Antibody Fv variants against the growth inhibitor PemK

The starting design is an antibody Fv that sits across several strands and loops of the growth inhibitor PemK from Sphingomonadales. All structures and effects on binding described here are computed predictions, not laboratory measurements.

Target sequence: MKRGDIVTIADANAGDFASKPRPALVVQTNAFLQDHDSVTVCLITSQLAGLGMFRIPIAANPDTGLFKPSEICIDKVQSVWRHRVGQRIGNASNETMFAVDQALRRWLEL

Starting design: VH: QVQLVQSGAEVKKPGASVKVSCKAFGYTFTSSKIHWVRQAPGQGLEWVGWIDPKDGGTNYAQKFQGRVTMTRDTSISTAYMELSRLRSDDTAVYYCARQKSDSFYFAIWGQGTMVTVSS VL: DIQMTQSPSSVSASVGDRVTIACRASESISNNLNWYQQRPGKAPQLLIYAASNLQSGVPSRFSGSGSGTDFTLTINSLQPEDFATYYCQQLVYGRGTFGGGTKLEIK

Predicted structure:
């Protein structure tokens, strides 16, 4: 798992992804991804809002692992327990990660 | 002509490991995920997982996590699936299949590799 | 993971018959549903992708329909070469799952 990976997030009570998994973008620094008990992610939704500043579009293809055109929700940046994080389904492009980085700086006033 | 050519049949004892190879021809190996699918005799198809040859990333079915390792060698356009701590119910034909970067299906399959686990 | 329930598990039919095979996903997969044919001793072959699109070289007597959770494969005017096992499959989020299969046998 690395920054820029797209993963699935399990329901906190399910523990195994038996319920509908939710896609999310890993935004945590690589330096702490292996050893930390939580993972910082931005949620991904196929309910397109078009609010460009805090929503970053991401395509549906096998490289992203998404089956519908979606948006990365910068305002839904959150920490989740590592055991809720599923395996990688794909990754974001470098161009997408650049836009995500700029949007996170803005959202977090950095 | 795009094709996937797999290594030959294997006979193993319980507790051993097996490593099956899948060599790609006729396309850019790093442009497509390689999936592994197995089929026990008289049974249905069972998805094992995939490897992305571009960066070696993997995704395994929960049933196989902890026992399966998928690797690749991009210099010879070959993917590998290794299954450890074999038991008799691992006896199956193991297929590799290509997923193109623009597709959500498997149009190209390897010929299959029979793995028999018996004492 | 998304579970795929396929029915019936087997069907006996005669040449010329119309056969319908059902597949249900445990949650919506939109149209991301594929159908494969497997003849004895052979690797599976893609018949239909994205619920209803025929793969190149597949006879027009095969058709697929459905979206969401419920899908069907229909074979019109069954031919001798159609006696095989059929699998539905989804690949949502890159994690594949197959239906249990439907064995189509000659009556």
């Amino acid at each position: 798992m690395k920054r820029g990976d797209i993963v699935t997030i399990a329901d906190a009570n399910a523990g195994d992804f038996a319920s509908k998994p939710r896609p999310a973008l890993v935004v945590q620094t690589n330096a702490f991804l292996q050893d930390h008990d939580s993972v910082t992610v931005c949620l991904i939704t196929s309910q397109l809002a078009g609010l460009g500043m805090f929503r970053i579009p991401i395509a549906a293809n096998p490289d992203t692992g998404l089956f519908k055109p979606s948006e990365i929700c910068i305002d839904k940046v959150q920490s989740v327990w590592r055991h809720r994080v599923g395996q990688r389904i794909g990754n974001a492009s470098n161009e997408t990660m650049f836009a995500v980085d700029q949007a996170l700086r803005r959202w977090l006033e950095l | 002509q795009v094709q996937l050519v797999q290594s030959g049949a294997e006979v193993k004892k319980p507790g051993a490991s097996v490593k099956v190879s899948c060599k790609a021809f006729g396309y850019t190996f790093t442009s497509s995920k390689i999936h592994w699918v197995r089929q026990a005799p008289g049974q249905g198809l069972e998805w094992v997982g995939w490897i992305d040859p571009k960066d070696g990333g993997t995704n395994y079915a929960q049933k196989f996590q902890g026992r399966v390792t998928m690797t690749r060698d991009t210099s010879i356009s070959t993917a590998y699936m290794e299954l450890s701590r074999l038991r008799s119910d691992d006896t199956a034909v193991y297929y590799c299949a290509r997923q193109k970067s623009d597709s959500f299906y498997f149009a190209i399959w390897g010929q299959g590799t029979m793995v028999t686990v018996s004492s | 993971d998304i579970q795929m329930t396929q029915s019936p598990s087997s069907v006996s039919a005669s040449v010329g018959d119309r056969v319908t095979i059902a597949c249900r996903a445990s949650e919506s997969i939109s149209n991301n549903l594929n159908w494969y044919q497997q003849r004895p001793g052979k690797a599976p072959q893609l018949l239909i992708y994205a619920a209803s699109n025929l793969q190149s070289g597949v006879p027009s007597r095969f058709s697929g329909s459905g979206s969401g959770t419920d899908f069907t494969l229909t074979i019109n005017s069954l031919q001798p070469e159609d006696f095989a096992t059929y699998y539905c499959q989804q690949l949502v989020y890159g994690r594949g799952t197959f239906g249990g299969g439907t064995k189509l046998e000659i009556k």

Numbering runs sequentially along each chain, not by an antibody scheme. Heavy-chain CDR-H2 covers target Q87 to I89: D52 and D55 form salt bridges with target R88, W50 lies against target R88 and I89, and N59 rests on target Q87. Heavy-chain K33, Q99 and F104 gather around target P62. Light-chain V92 and Y93 meet target F67, with Y93 also reaching target P21, P23 and I89. This design is the first running best.

1. The first variant is heavy-chain D102Y/light-chain E27I. D102 only grazes target P62, while E27 lies against target K20. Together the mutations probably impair binding, so both are dropped. No reliable pose emerges. Removing a carboxylate beside a lysine may be costly, but that cannot be separated from the effect of the added tyrosine.

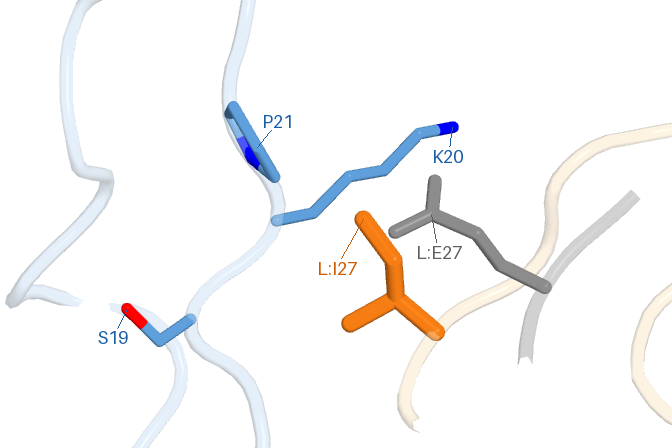
Light-chain E27I beside target S19, K20 and P21, with the old side chain gray, the new one orange and target residues blue. These views use one predicted model apiece and draw its polar contacts as dashes; the description keeps to bonds found in a majority of the models.

2. Heavy-chain S103K/light-chain V92I changes a serine at the edge of target P62 and a valine resting on target F67. This variant is predicted to bind less tightly than the running best and is set aside. Its placement is uncertain. Both side chains grow and one gains a charge, so crowding and electrostatics are both possible causes.

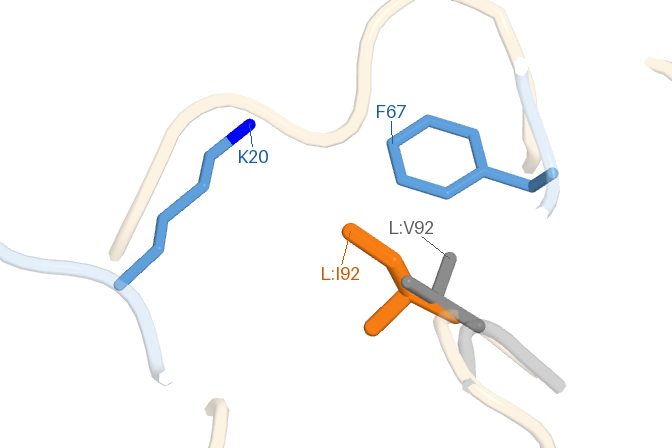
Light-chain V92I with target K20 and F67.

3. Light-chain G94M adds a side chain to a CDR-L3 glycine that just brushes target G65. Relative to the running best, predicted binding improves greatly, and the mutation is carried forward. M94 packs against target G65 and I89, although heavy-chain D55 loses its salt bridge to target K2. The flexible, nonpolar methionine likely fills space that glycine leaves empty.

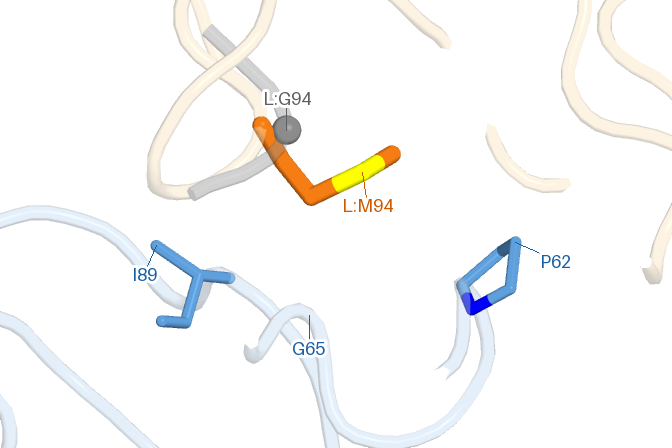
Light-chain G94M with target P62, G65 and I89.

4. Heavy-chain Q99W/light-chain S30F replaces a glutamine now in faint contact with target P62 and a serine lying against target F67. The pair is expected to make the Fv bind far worse, and neither is kept. No dependable pose is available to explain why, though one or both rings may be too large for these positions.

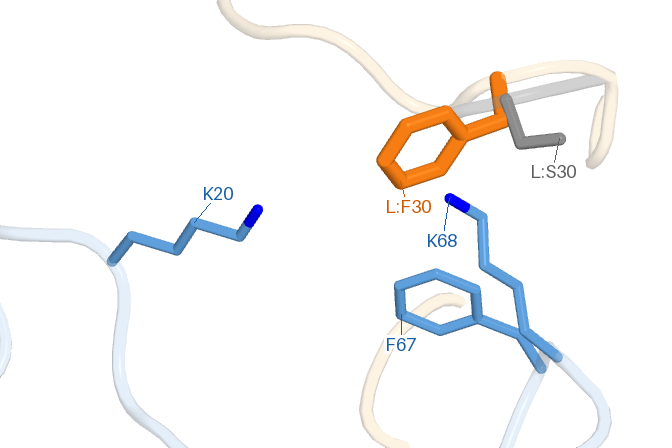
Light-chain S30F with target K20, F67 and K68.

5. Heavy-chain S101G removes a CDR-H3 side chain that skims target P62. It probably impairs binding, and the running best stands. G101 skims the same proline, while light-chain N32 takes over from S30 against target F67. These small shifts do not explain the loss.

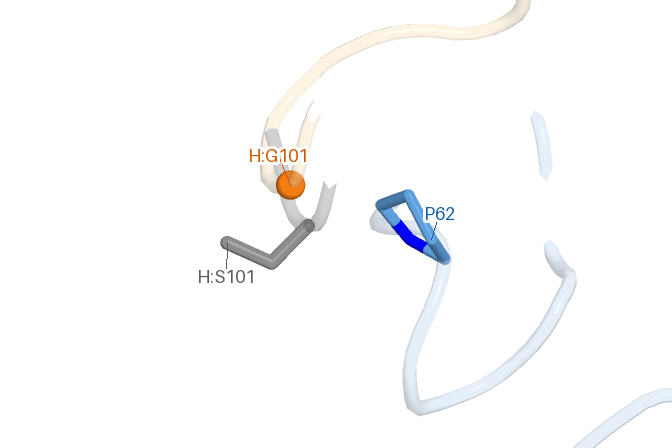
Heavy-chain S101G with target P62.

6. Light-chain Y93I replaces a ring that spreads across target T8, P21, P23, F67 and I89. The variant is predicted to bind far less tightly than the running best and is dropped. I93 retains only a glancing contact with target I89, and light-chain S30 comes off target F67. Hydrophobicity alone seems insufficient here: the patch probably needs the reach and flat face of the ring.

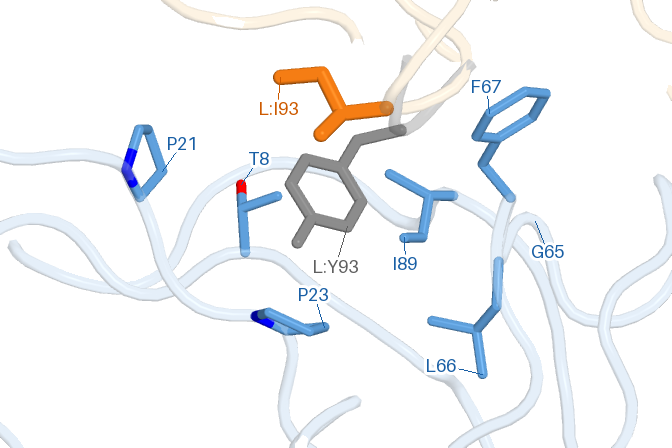
Light-chain Y93I with target T8, P21, P23, F67 and I89.

7. Heavy-chain N59H changes the residue that rests on target Q87 and hydrogen-bonds to the backbone of target R88. Modelled binding stays about the same, so N59 remains. H59 makes both interactions, suggesting that a flat, polar imidazole can stand in for the amide. Elsewhere, target F67 trades light-chain S30, V92 and Y93 for light-chain N31 and N32.

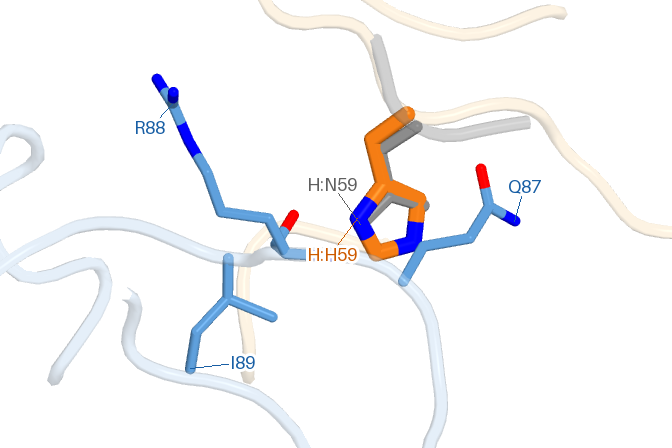
Heavy-chain N59H with target Q87, R88 and I89.

8. Heavy-chain S101F/D102Y puts aromatics at adjacent CDR-H3 positions, each of which only brushes target P62. In the prediction, this makes the Fv bind much worse, and the pair is discarded. The complex has no well-defined pose. Neighbouring rings may crowd the loop or alter its shape, but neither can be blamed individually.

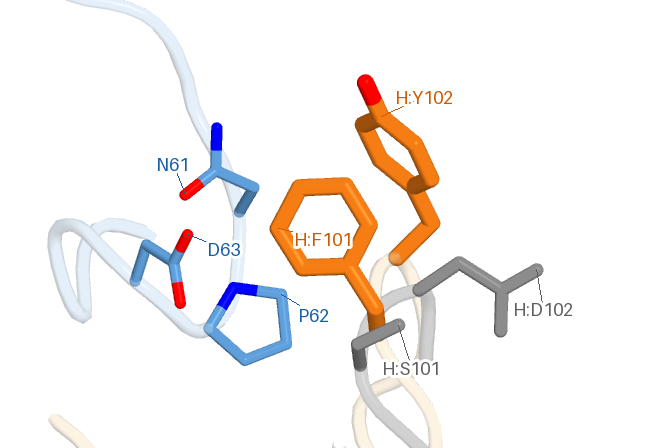
Heavy-chain S101F/D102Y with target N61, P62 and D63.

9. Heavy-chain K100Y/light-chain M94G changes a lysine on the fringe of target P62 and removes the methionine lying against target G65 and I89. The combination probably impairs binding severely and is not kept. Y100 and G94 only graze target P62 and G65, respectively. Some heavy-chain contacts return, including the D55 salt bridge to target K2. Given variant 3, losing the methionine is the likely cause, while the effect of K100Y alone is unknown.

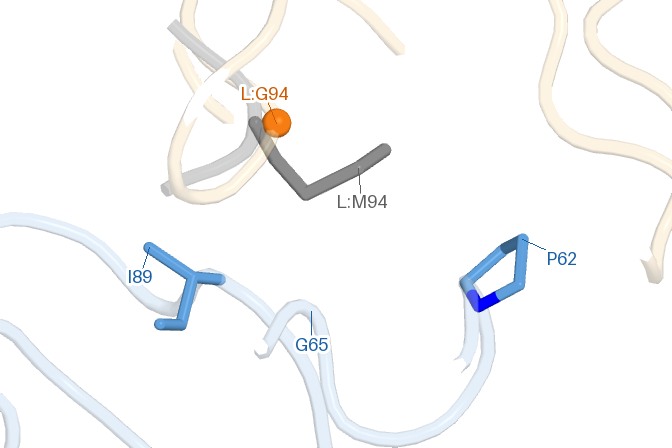
Light-chain M94G with target P62, G65 and I89.

10. In heavy-chain K33H/D102G, the original lysine hydrogen-bonds to the backbone of target P62, and the aspartate lightly touches that proline. The variant is predicted to bind about as tightly as the running best, which stays in place. H33 packs against target P62, and G102 remains marginal. Light-chain M94 shifts from target I89 to P62, and light-chain Y93 gains target L66. Packing may compensate for the lost hydrogen bond, or the two mutations may offset each other.

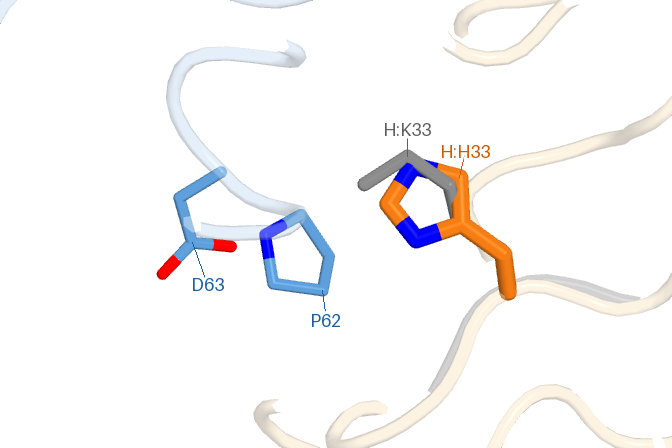
Heavy-chain K33H with target P62 and D63.

11. Heavy-chain N59T puts threonine in place of the asparagine contacting target Q87 and the R88 backbone. Relative to the running best, computed binding deteriorates sharply, so asparagine stays. T59 keeps both interactions, and heavy-chain K33 even gains a salt bridge to target D63, so the contacts do not account for the result. Since histidine is tolerated, branching at the beta carbon may be what fits poorly.

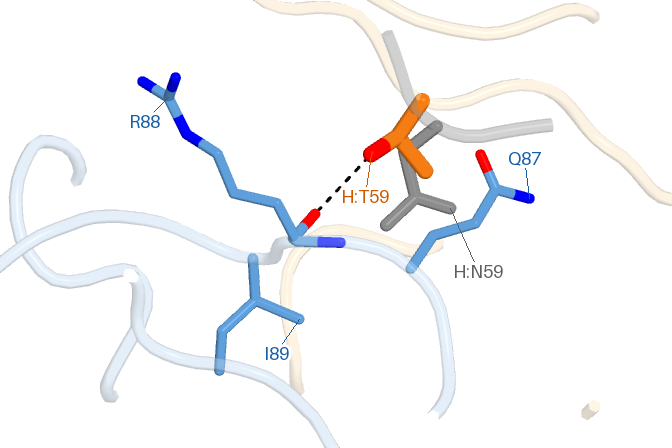
Heavy-chain N59T with target Q87, R88 and I89.

12. Heavy-chain N59V/light-chain V92T alters the same asparagine at target Q87 and R88, along with the valine on target F67. These mutations are expected to make the Fv bind far worse and are dropped. No trustworthy pose results. Valine at heavy-chain 59 is beta-branched like threonine and has no side-chain hydrogen bonding, which fits variant 11, but the new hydroxyl near target F67 could also contribute.

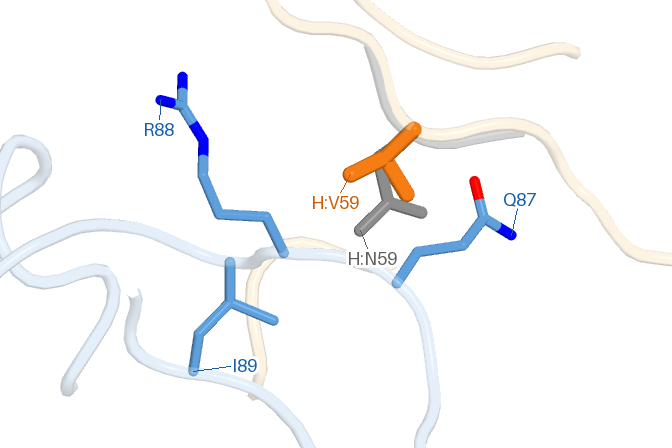
Heavy-chain N59V laid onto the earlier design's pose, with target Q87, R88 and I89.

13. Heavy-chain D52G removes a carboxylate that forms a salt bridge with target R88. It probably impairs binding greatly, and D52 is retained. The variant cannot be placed with any certainty. The charge pair likely anchors CDR-H2 in a way that nearby heavy-chain D55 cannot cover alone, though glycine may also loosen the loop.

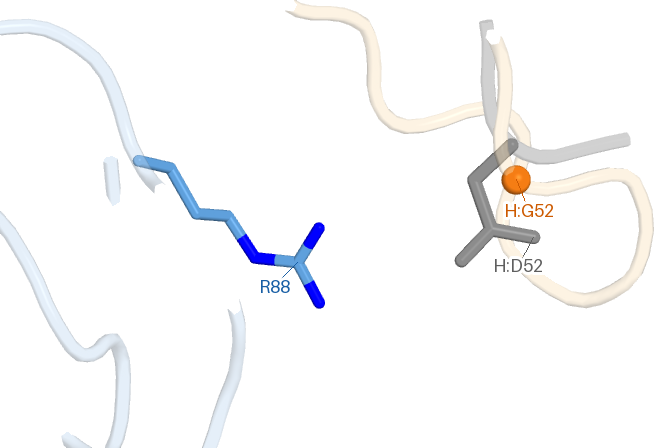
Heavy-chain D52G with target R88.

14. Heavy-chain T58F/F104L changes a threonine at the margin of target Q87 and R88, and a phenylalanine nestled against target N61, P62, L66 and F67. The variant is predicted to bind much less tightly than the running best and is rejected. Its pose is unresolved. Leucine may cover the target loop less well than the ring does, but the added bulk at heavy-chain 58 is another candidate.

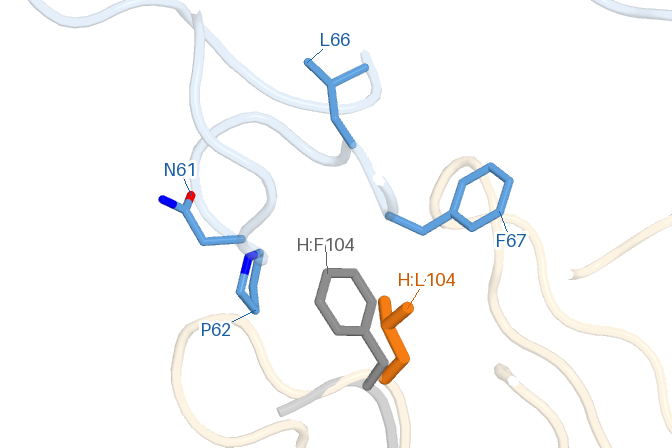
Heavy-chain F104L laid onto the earlier design's pose, with target N61, P62, L66 and F67.

15. Heavy-chain Q99N shortens, by one methylene, an amide side chain that grazes target P62. Relative to the running best, predicted binding improves, and the mutation joins light-chain G94M. N99 still touches the proline only lightly, while light-chain M94 moves from target I89 to P62. That shift also occurs in variant 10 without a gain, so it is not a sufficient explanation. The shorter side chain may let the loops settle more comfortably.

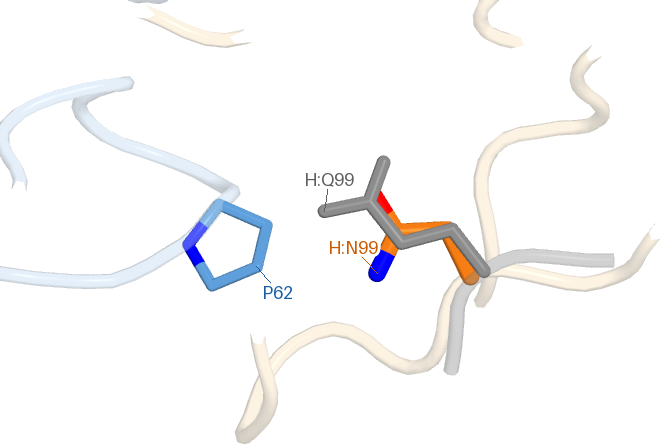
Heavy-chain Q99N with target P62.

16. Heavy-chain S101G/Y105G strips a serine that skims target N61, P62 and D63, and a tyrosine with no persistent target contact. The pair is predicted to make the Fv bind better, and both are carried forward. G101 brushes target P62, and G105 has no steady partner. Heavy-chain W50 gains target R88 and heavy-chain D102 gains target N61, while heavy-chain F104 loses target F67. The benefit is probably indirect, through the shape of CDR-H3. S101G alone is unfavorable in variant 5, so the difference may lie in Y105G, the pairing, or the presence of N99.

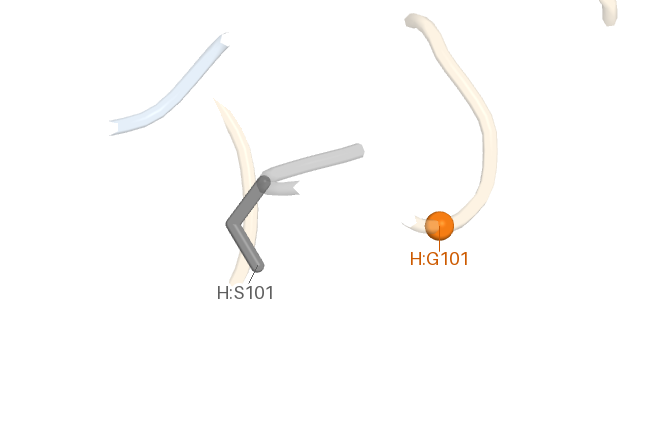
Heavy-chain S101G, with the old binder laid onto the new pose and no target residue close enough to draw.

17. Heavy-chain K33N shortens and neutralizes the side chain that hydrogen-bonds to the backbone of target P62. It probably impairs binding severely, so lysine stays. There is no reliable pose to inspect. Asparagine may be too short to reach that backbone, while lacking the ring that lets histidine pack there in variant 10.

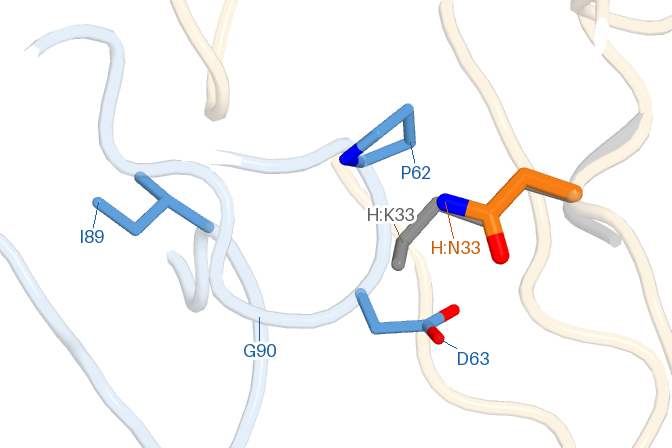
Heavy-chain K33N laid onto the earlier design's pose, with target P62, D63, I89 and G90.

The best design overall carries heavy-chain Q99N/S101G/Y105G and light-chain G94M. It is predicted to bind far better than the start, with a confidently modelled interface.

Final design: VH: QVQLVQSGAEVKKPGASVKVSCKAFGYTFTSSKIHWVRQAPGQGLEWVGWIDPKDGGTNYAQKFQGRVTMTRDTSISTAYMELSRLRSDDTAVYYCARNKGDSFGFAIWGQGTMVTVSS VL: DIQMTQSPSSVSASVGDRVTIACRASESISNNLNWYQQRPGKAPQLLIYAASNLQSGVPSRFSGSGSGTDFTLTINSLQPEDFATYYCQQLVYMRGTFGGGTKLEIK

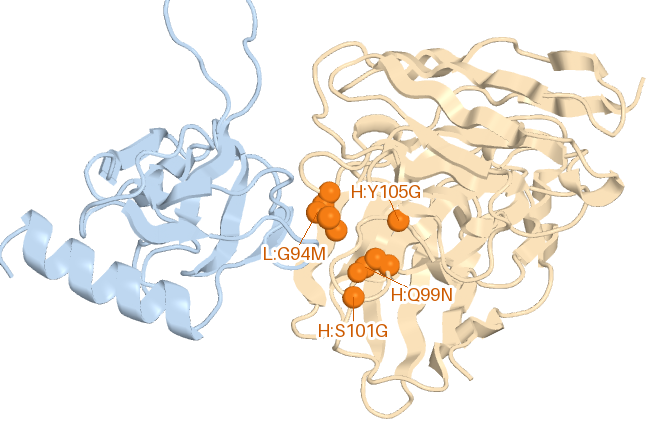
The whole final complex, with the target pale blue, the binder pale orange and the side chains that differ from the start as orange spheres.

So what does this target want? Around target Q87 and R88, the predictions favor acidic and polar partners. Heavy-chain D52 and D55 pair with the arginine while W50 lies against it. Heavy-chain 59 does best with a planar hydrogen-bonding side chain, asparagine or histidine.

Across target P23, F67 and I89, they favor a broad aromatic at light-chain 93, with methionine next door at 94 to cover target G65 and P62. Around target P62, they favor lysine at heavy-chain 33 (histidine may also serve), a short amide at heavy-chain 99 and glycines together at heavy-chain 101 and 105, with heavy-chain F104 retained against the target loop.

The clearest predicted penalties come from removing heavy-chain D52 or the light-chain Y93 ring, leaving glycine at light-chain 94, and introducing heavy-chain N59T or K33N. New aromatics at heavy-chain 99 to 102 also look worth avoiding, although that evidence comes entirely from paired mutations.